Side-chain changes in a nanobody against a Schistosoma PCI domain-containing protein

A tyrosine, the first of an adjacent pair, stands out on one helix of the PCI domain-containing protein from Schistosoma. Like its neighbour, it combines a broad aromatic ring with a polar hydroxyl. This protein is the target, and the binder is a nanobody with three variable loops, CDR1 to CDR3. All structures and binding effects described here are computed predictions, with no experimental measurement behind them.

The target sequence is: MKLSLEHVKEKWRSNTDYHWVCEQFKSIRQDLTVQGIEDDFAVSVYEAHADVALEAGDFEEFHQCQSQLLRLHKEGLGVSRLLEFTAYRLLYYIFTLDILGKLIALRKLLYYPTGA

The starting nanobody sequence is: EVQLVESGGGLVQPGGSLRLSCAASGRTSSVFGMGWFRQAPGQEREFVALINLPVDITDYSDSAKGRFTISRDNAKNTVYLQMNSLKPEDTGVYFCAAFRLSRGLEEYWGQGTQVTVSS

Co-folded model of the target and the binder:
């Protein structure tokens, strides 16, 4: 797993397709879950995936990584980047509140036929 | 994809109460908002209540404030709308909505549940 993590990080730095990189990170994370690994290495995997997802604008994957990081942080792991990821978490909360406020305002001002 | 299943609609007398439920399933991990909208015959669909799931902040339309309460199950992707002191003007189809963030904003809607307030 450590060699796989470094391989995927290297591929991202070499401009490999985001979809491929994201799938490799998901595979490593699945292995963590299957093996019950919840240590500083697990933190580093989620941090690396979160970094890549943020660079690529994949908010869904970033949020999934953040959820796992929050759990690990509550267990006292991942201290070195704790403040950084706490800030990302706060910005995510602010962003989601802002989106919902704008959606409500737009629907009050404009008639929408609702759709997918 | 997110699927929404509404329940709890029905016929009720003025002054009565109903509790609507909306269960979300599928790719729900990035659903950050859920809420209720309603549509009376011949009217535009209107906002009723909304909850921001990450921080549990709620918002209500003027017509819902003080009478309706949106809540959720902390462990589940289920939201509730407790409707008290119902009036004939509350009659309509109540739609559950879910807002998901992937690479962009996605909206999902339920089929709607009928609420009828009449004597």
């Amino acid at each position: 797993m450590k060699l796989s993590l470094e391989h995927v990080k290297e591929k991202w730095r070499s401009n490999t397709d985001y979809h491929w990189v994201c799938e490799q990170f998901k595979s490593i994370r699945q292995d963590l879950t299957v093996q019950g690994i919840e240590d500083d290495f697990a933190v580093s995997v989620y941090e690396a995936h979160a970094d890549v997802a943020l660079e690529a604008g994949d908010f869904e994957e970033f949020h999934q990584c953040q959820s796992q990081l929050l759990r690990l942080h509550k267990e006292g792991l991942g201290v070195s980047r704790l403040l950084e990821f706490t800030a990302y978490r706060l910005l995510y909360y602010i962003f989601t509140l802002d989106i919902l406020g704008k959606l409500i305002a737009l629907r009050k001002l404009l008639y929408y036929p609702t759709g997918a | 994809e997110v699927q929404l299943v509404e329940s709890g609609g029905g016929l009720v007398q003025p002054g009565g109460s109903l509790r609507l439920s909306c269960a979300a399933s599928g790719r729900t991990s990035s659903v950050f908002g859920m809420g209720w909208f309603r549509q009376a015959p011949g009217q535009e669909r209107e906002f009723v209540a909304l909850i921001n799931l990450p921080v549990d902040i709620t918002d209500y339309s003027d017509s819902a404030k003080g009478r309706f309460t949106i809540s959720r199950d902390n462990a589940k992707n289920t939201v509730y709308l407790q409707m008290n002191s119902l009036k004939p003007e509350d009659t309509g189809v109540y739609f559950c909505a879910a807002f998901r963030l992937s690479r962009g904003l996605e909206e999902y809607w339920g089929q709607g549940t009928q609420v009828t307030v009449s004597s």

Residues are numbered sequentially along each chain, without an antibody scheme. Every change is made to the working design, the best nanobody so far. At the outset this is the starting sequence, which cannot be placed reliably on the target.

The first design makes the change R103Y in CDR3, replacing an arginine whose contacts are therefore unknown. The change is predicted to be harmless but brings no gain, and it is not kept. The binder's position remains uncertain with the aromatic ring in place of the charge.

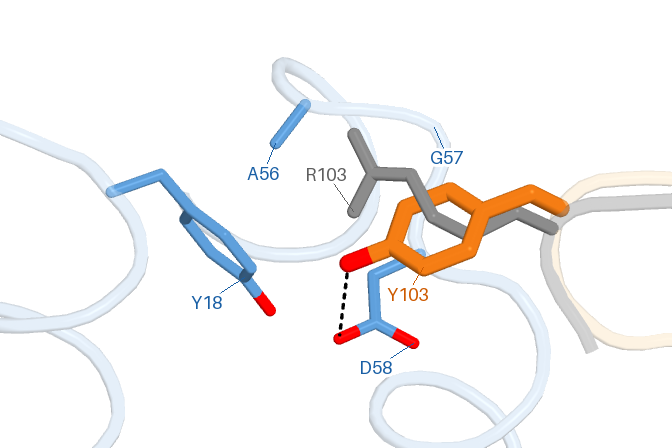
R103Y is shown with target Y18, A56, G57 and D58, the old side chain in gray, the new one in orange and the target's residues in blue. Throughout, dashed lines are the polar contacts of just the one model drawn; the text follows the consensus of the predictions, so the two can differ.

Further along CDR3, E107Y exchanges a glutamate with no assignable partner for tyrosine. This is predicted to be harmful, so the glutamate stays. Its negative charge may be useful, although neither version gives a dependable complex in which to check.

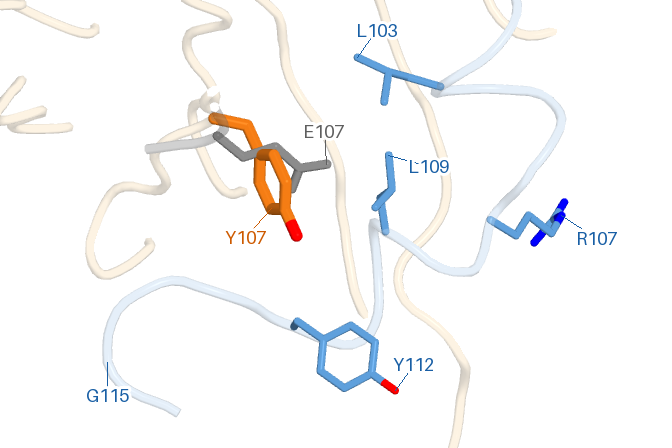
E107Y appears with target L103, R107, L109, Y112 and G115.

R100N and L101H together remove a positive charge and an aliphatic side chain from CDR3, both with undetermined contacts. The pair is predicted to be harmful and is discarded. No clear arrangement emerges, and the cost cannot be assigned to either change.

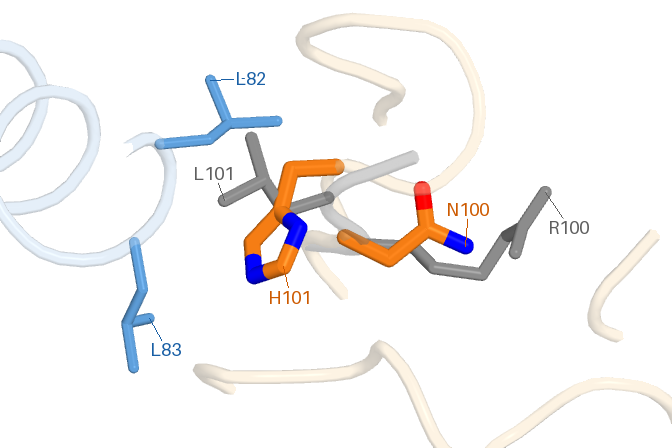
R100N and L101H are shown with target L82 and L83, the old binder laid onto the new pose.

In CDR2, N52Y puts a large ring in place of a small amide whose surroundings are unresolved. The prediction is that this is harmful, and N52 is retained. Crowding or a lost polar interaction could be responsible, but no trustworthy contacts distinguish the two.

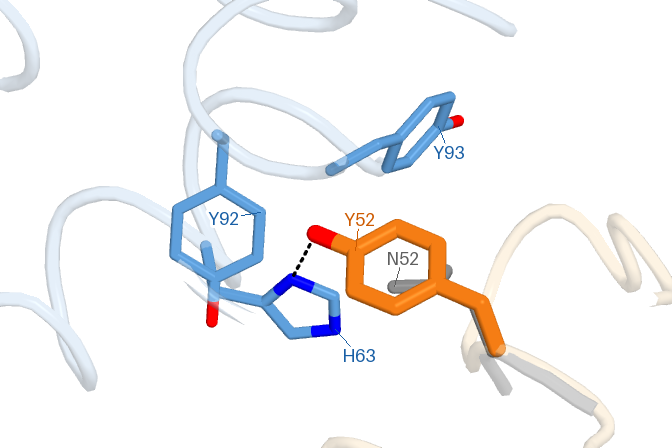
N52Y is shown with target H63, Y92 and Y93, the old binder superimposed on the new pose.

I57G removes a branched CDR2 side chain, again without established partners. Its removal is predicted to be harmful and is not adopted. The complex remains ill defined, though glycine may cost both hydrophobic surface and loop rigidity.

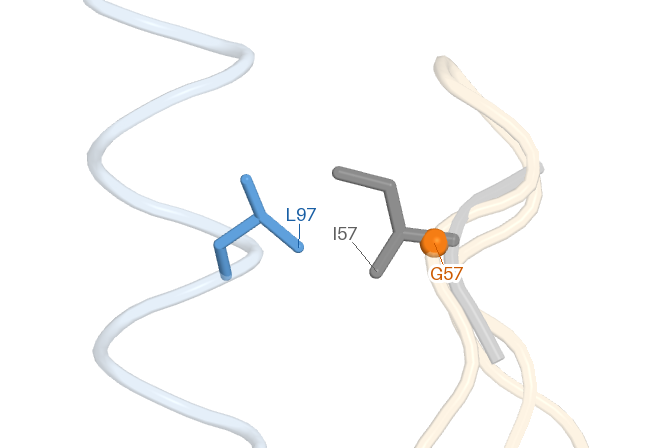
I57G is drawn with target L97.

One position earlier, D56G strips away an aspartate with no known interface role. This design is also set aside, as the change is predicted to be harmful. There are no reliable contacts to explain the result.

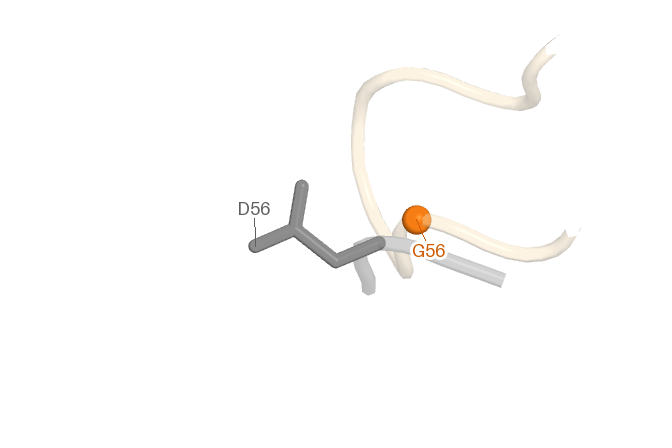
D56G is shown alone, with no target residue close enough to draw.

The next design combines S30P in CDR1 with L101Y in CDR3, where neither original residue can be located against the target. The combination is predicted to be harmless, ranking about level with the working design, which stands. Placement is still doubtful, and two neutral changes cannot be told from two that cancel.

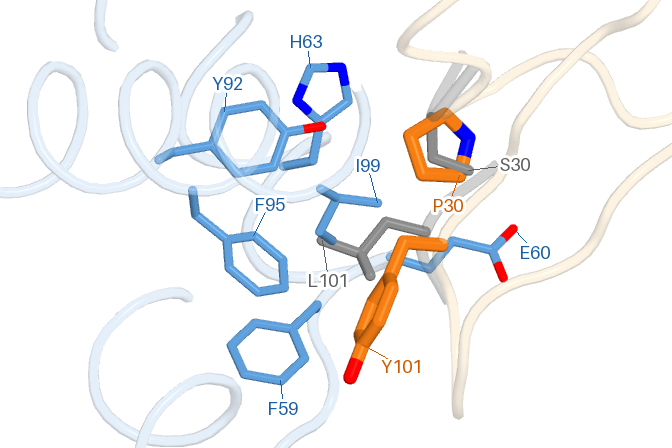
S30P and L101Y appear with target F59, E60, H63, Y92, F95 and I99.

S102Y enlarges a CDR3 serine whose contacts are uncertain. The substitution is predicted to be harmful and is dropped. A ring may be too bulky at this point in the loop, an inference made without a settled structure.

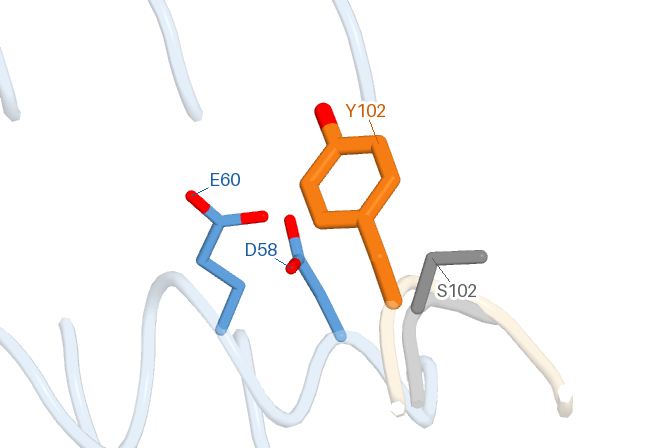
S102Y is drawn with target D58 and E60.

Back in CDR2, V55M replaces a valine of unknown contacts with the longer, more flexible methionine. The effect is predicted to be neutral, and valine remains. No convincing complex results, but preserving hydrophobic character may explain the tolerance.

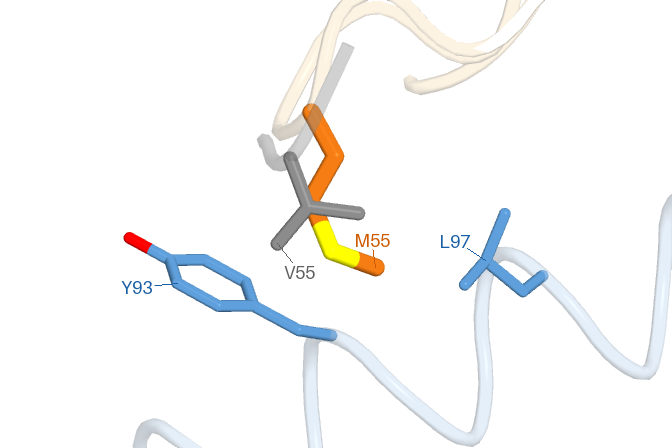
V55M is shown with target Y93 and L97.

L101V and S102P shorten one CDR3 side chain and constrain the adjacent backbone, at positions with no defined partners. Together they are predicted to be harmful, and neither is carried forward. The binder still has no dependable position. Proline's lack of an amide hydrogen could matter, as could valine's shorter reach.

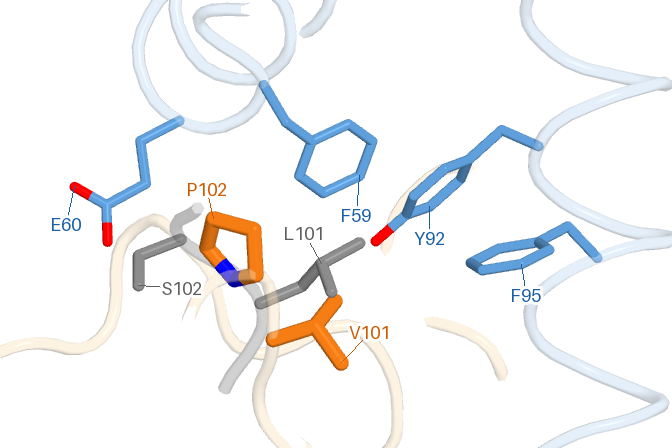
L101V and S102P appear with target F59, E60, Y92 and F95.

In CDR1, F32N trades a phenylalanine with unresolved contacts for a small polar residue. The trade is predicted to be harmful, so F32 stays. Loss of the large nonpolar ring is a plausible cause, though the modelled complex is too uncertain to show it.

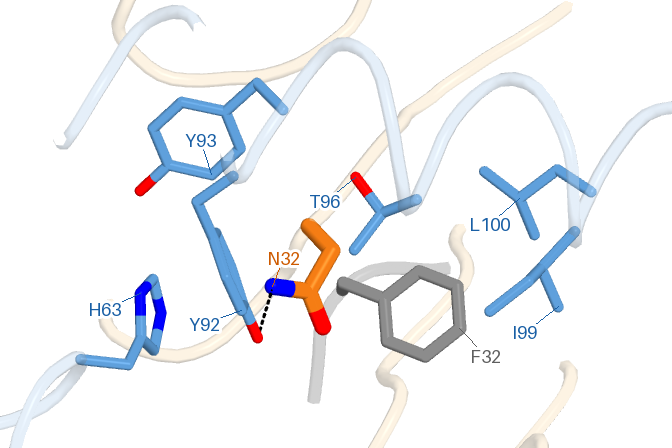
F32N is drawn with target H63, Y92, Y93, T96, I99 and L100.

Another design pairs R27N in CDR1 with S102Y in CDR3, neither original residue having assignable contacts. This pairing is predicted to be harmful and is rejected. Its placement is unreliable too. Since S102Y is unfavourable alone, the tyrosine may account for the result, while the effect of R27N is unknown.

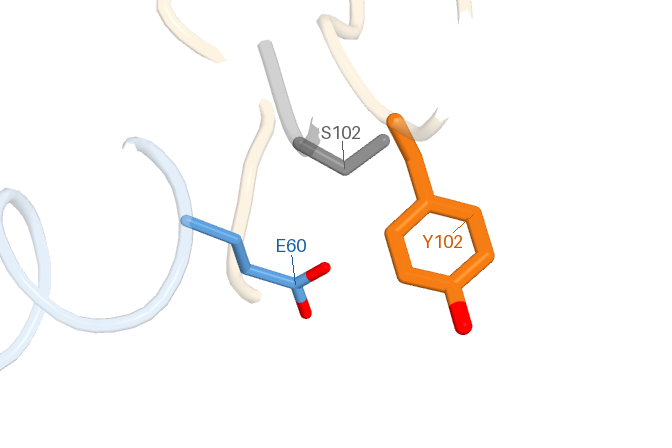
S102Y is shown with target E60.

R100S cuts a CDR3 arginine, whose partners are undetermined, down to serine. Predicted to be harmful, the change is not retained. No firm contacts appear, but both designs lacking this arginine fare worse, which suggests that its charge or length is useful.

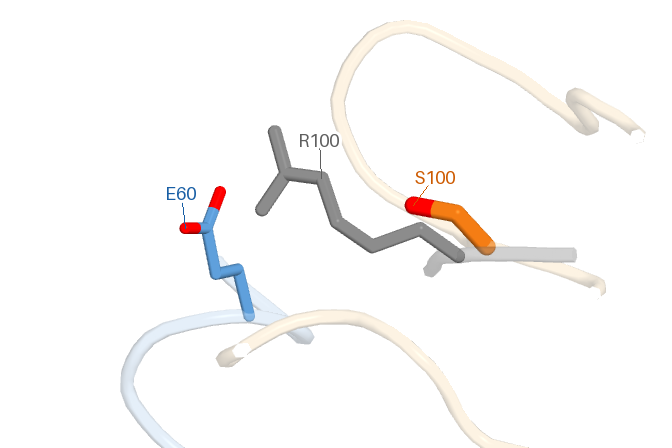
R100S is drawn with target E60.

P54E replaces a rigid CDR2 proline, also without defined contacts, with a flexible acidic residue. The change is predicted to be helpful, and this becomes the working design. The nanobody now takes a credible position on the target, with binder E54 hydrogen bonding to target Y92 and lying against both Y92 and Y93. Glutamate plausibly suits this tyrosine pair because its carboxylate can accept a hydrogen bond while its methylene groups rest on the rings. Releasing the proline's backbone constraint may also contribute.

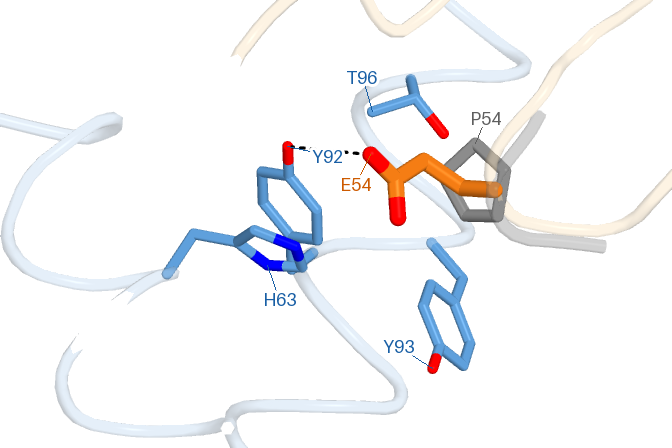
P54E appears with target H63, Y92, Y93 and T96.

With E54 in place, F32L alters the CDR1 phenylalanine, which in the working design rests against target T96, I99 and L100. This is predicted to be severely harmful, and phenylalanine is kept. With leucine, the binder can no longer be placed with confidence. Both polar asparagine and nonpolar leucine are unfavourable here, so hydrophobicity alone seems insufficient. This patch of target helix probably needs the size and flat face of the ring.

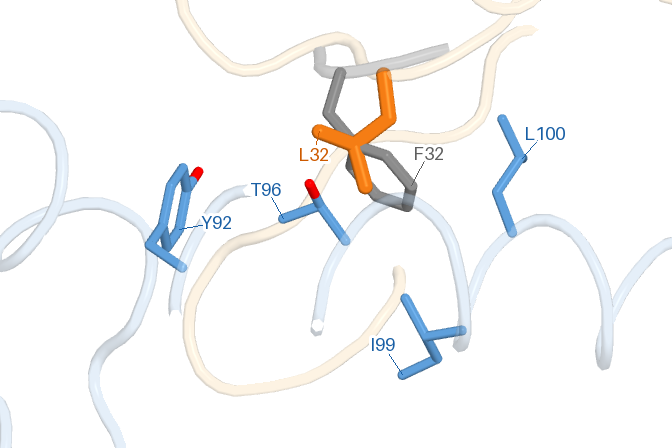
F32L is shown with target Y92, T96, I99 and L100.

R103F replaces the CDR3 arginine that, in the working design, donates a hydrogen bond to the backbone of target A56. The replacement is predicted to be helpful and joins P54E in the working design. Binder F103 gives up that bond and lies against target Y18, G57 and D58. Because glycine leaves its backbone accessible, a flat ring may gain more through packing here than arginine gains from its bond. The similar R103Y is neutral, but it is tested without E54, so the difference could reflect either the background or tyrosine's hydroxyl.

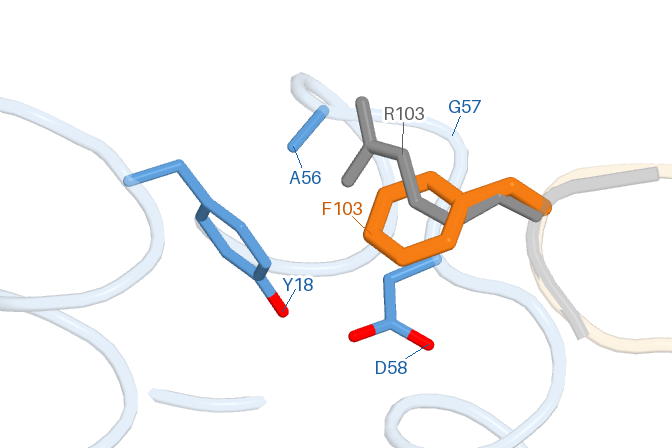
R103F is drawn with target Y18, A56, G57 and D58.

S30N and F99Y each add polar functionality, one in CDR1 and one in CDR3. Beforehand, binder S30 touches target E60, and binder F99 sits against target L100 and L103. The two changes are jointly predicted to be helpful, and both are adopted. Binder N30 keeps the contact with E60, reaches target H63 and hydrogen bonds to target Y92, while binder Y99 meets the same leucines as before.

Other contacts adjust as well. Binder S29 gains hydrogen bonds to target E60 and Q64, and binder E54 gains one to target H63 while ceasing to lie against Y92. A fuller polar network around CDR1 is a likely explanation, but neither change is tested alone, so the credit belongs to the pair.

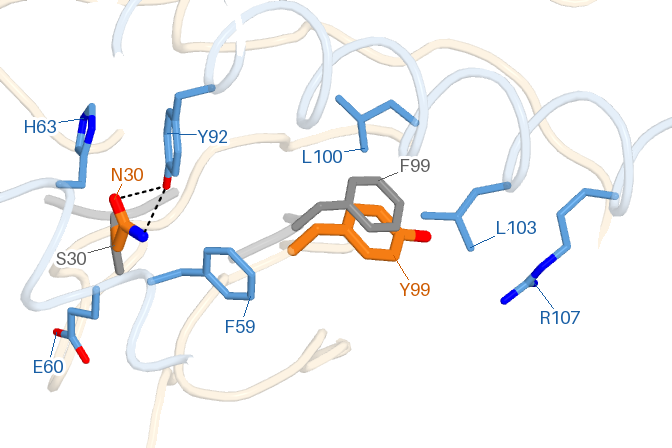
S30N and F99Y appear with target F59, E60, H63, Y92, L100, L103 and R107.

The best design overall carries S30N, P54E, F99Y and R103F. It is predicted to be far better than the starting nanobody, although confidence in its modelled interface is only moderate.

Its sequence is: EVQLVESGGGLVQPGGSLRLSCAASGRTSNVFGMGWFRQAPGQEREFVALINLEVDITDYSDSAKGRFTISRDNAKNTVYLQMNSLKPEDTGVYFCAAYRLSFGLEEYWGQGTQVTVSS

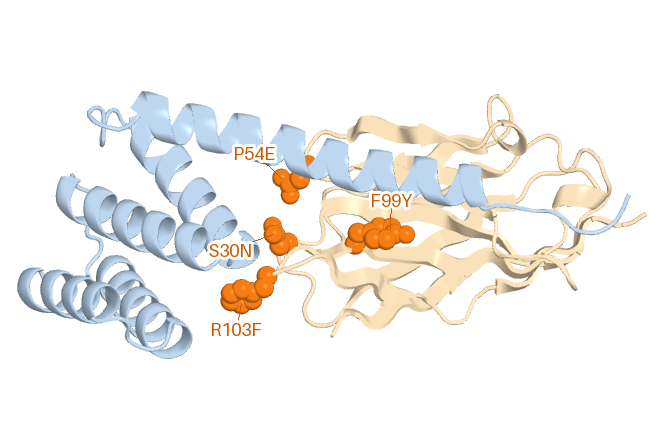
The whole final complex shows the target in pale blue and the binder in pale orange, with side chains that differ from the start as orange spheres.

The predictions favor a binder that covers the target's hydrophobic helical surface. Binder F32 rests on target T96, I99 and L100, and binder Y99 and L105 extend the cover to target L103. From CDR2, V55 and I57 meet target L97, and L50 meets target L100 and I104. Binder L101 lies against target F59, Y92 and F95, and phenylalanine is favored at binder position 103, beside target Y18. Framework residues F37, E46 and F47 reach target R107, Y111 and the I104 and K108 pair respectively, though no design tests them.

Around this surface, the predictions favor matched polar groups. Binder S29, N30 and E54 supply hydrogen bonds to the cluster of target E60, H63, Q64 and Y92. The small amide of binder N52 bonds to target T96, and binder S102 pairs backbone to backbone with target F59. Salt bridges join binder R100 to target E60 and binder E107 to target R107, which in hindsight may explain the cost of replacing those binder residues. The changes to avoid, on these predictions, are removing either charge, placing a bulky ring at binder position 52 or 102, introducing glycine at 56 or 57 and, above all, giving up the aromatic ring at 32.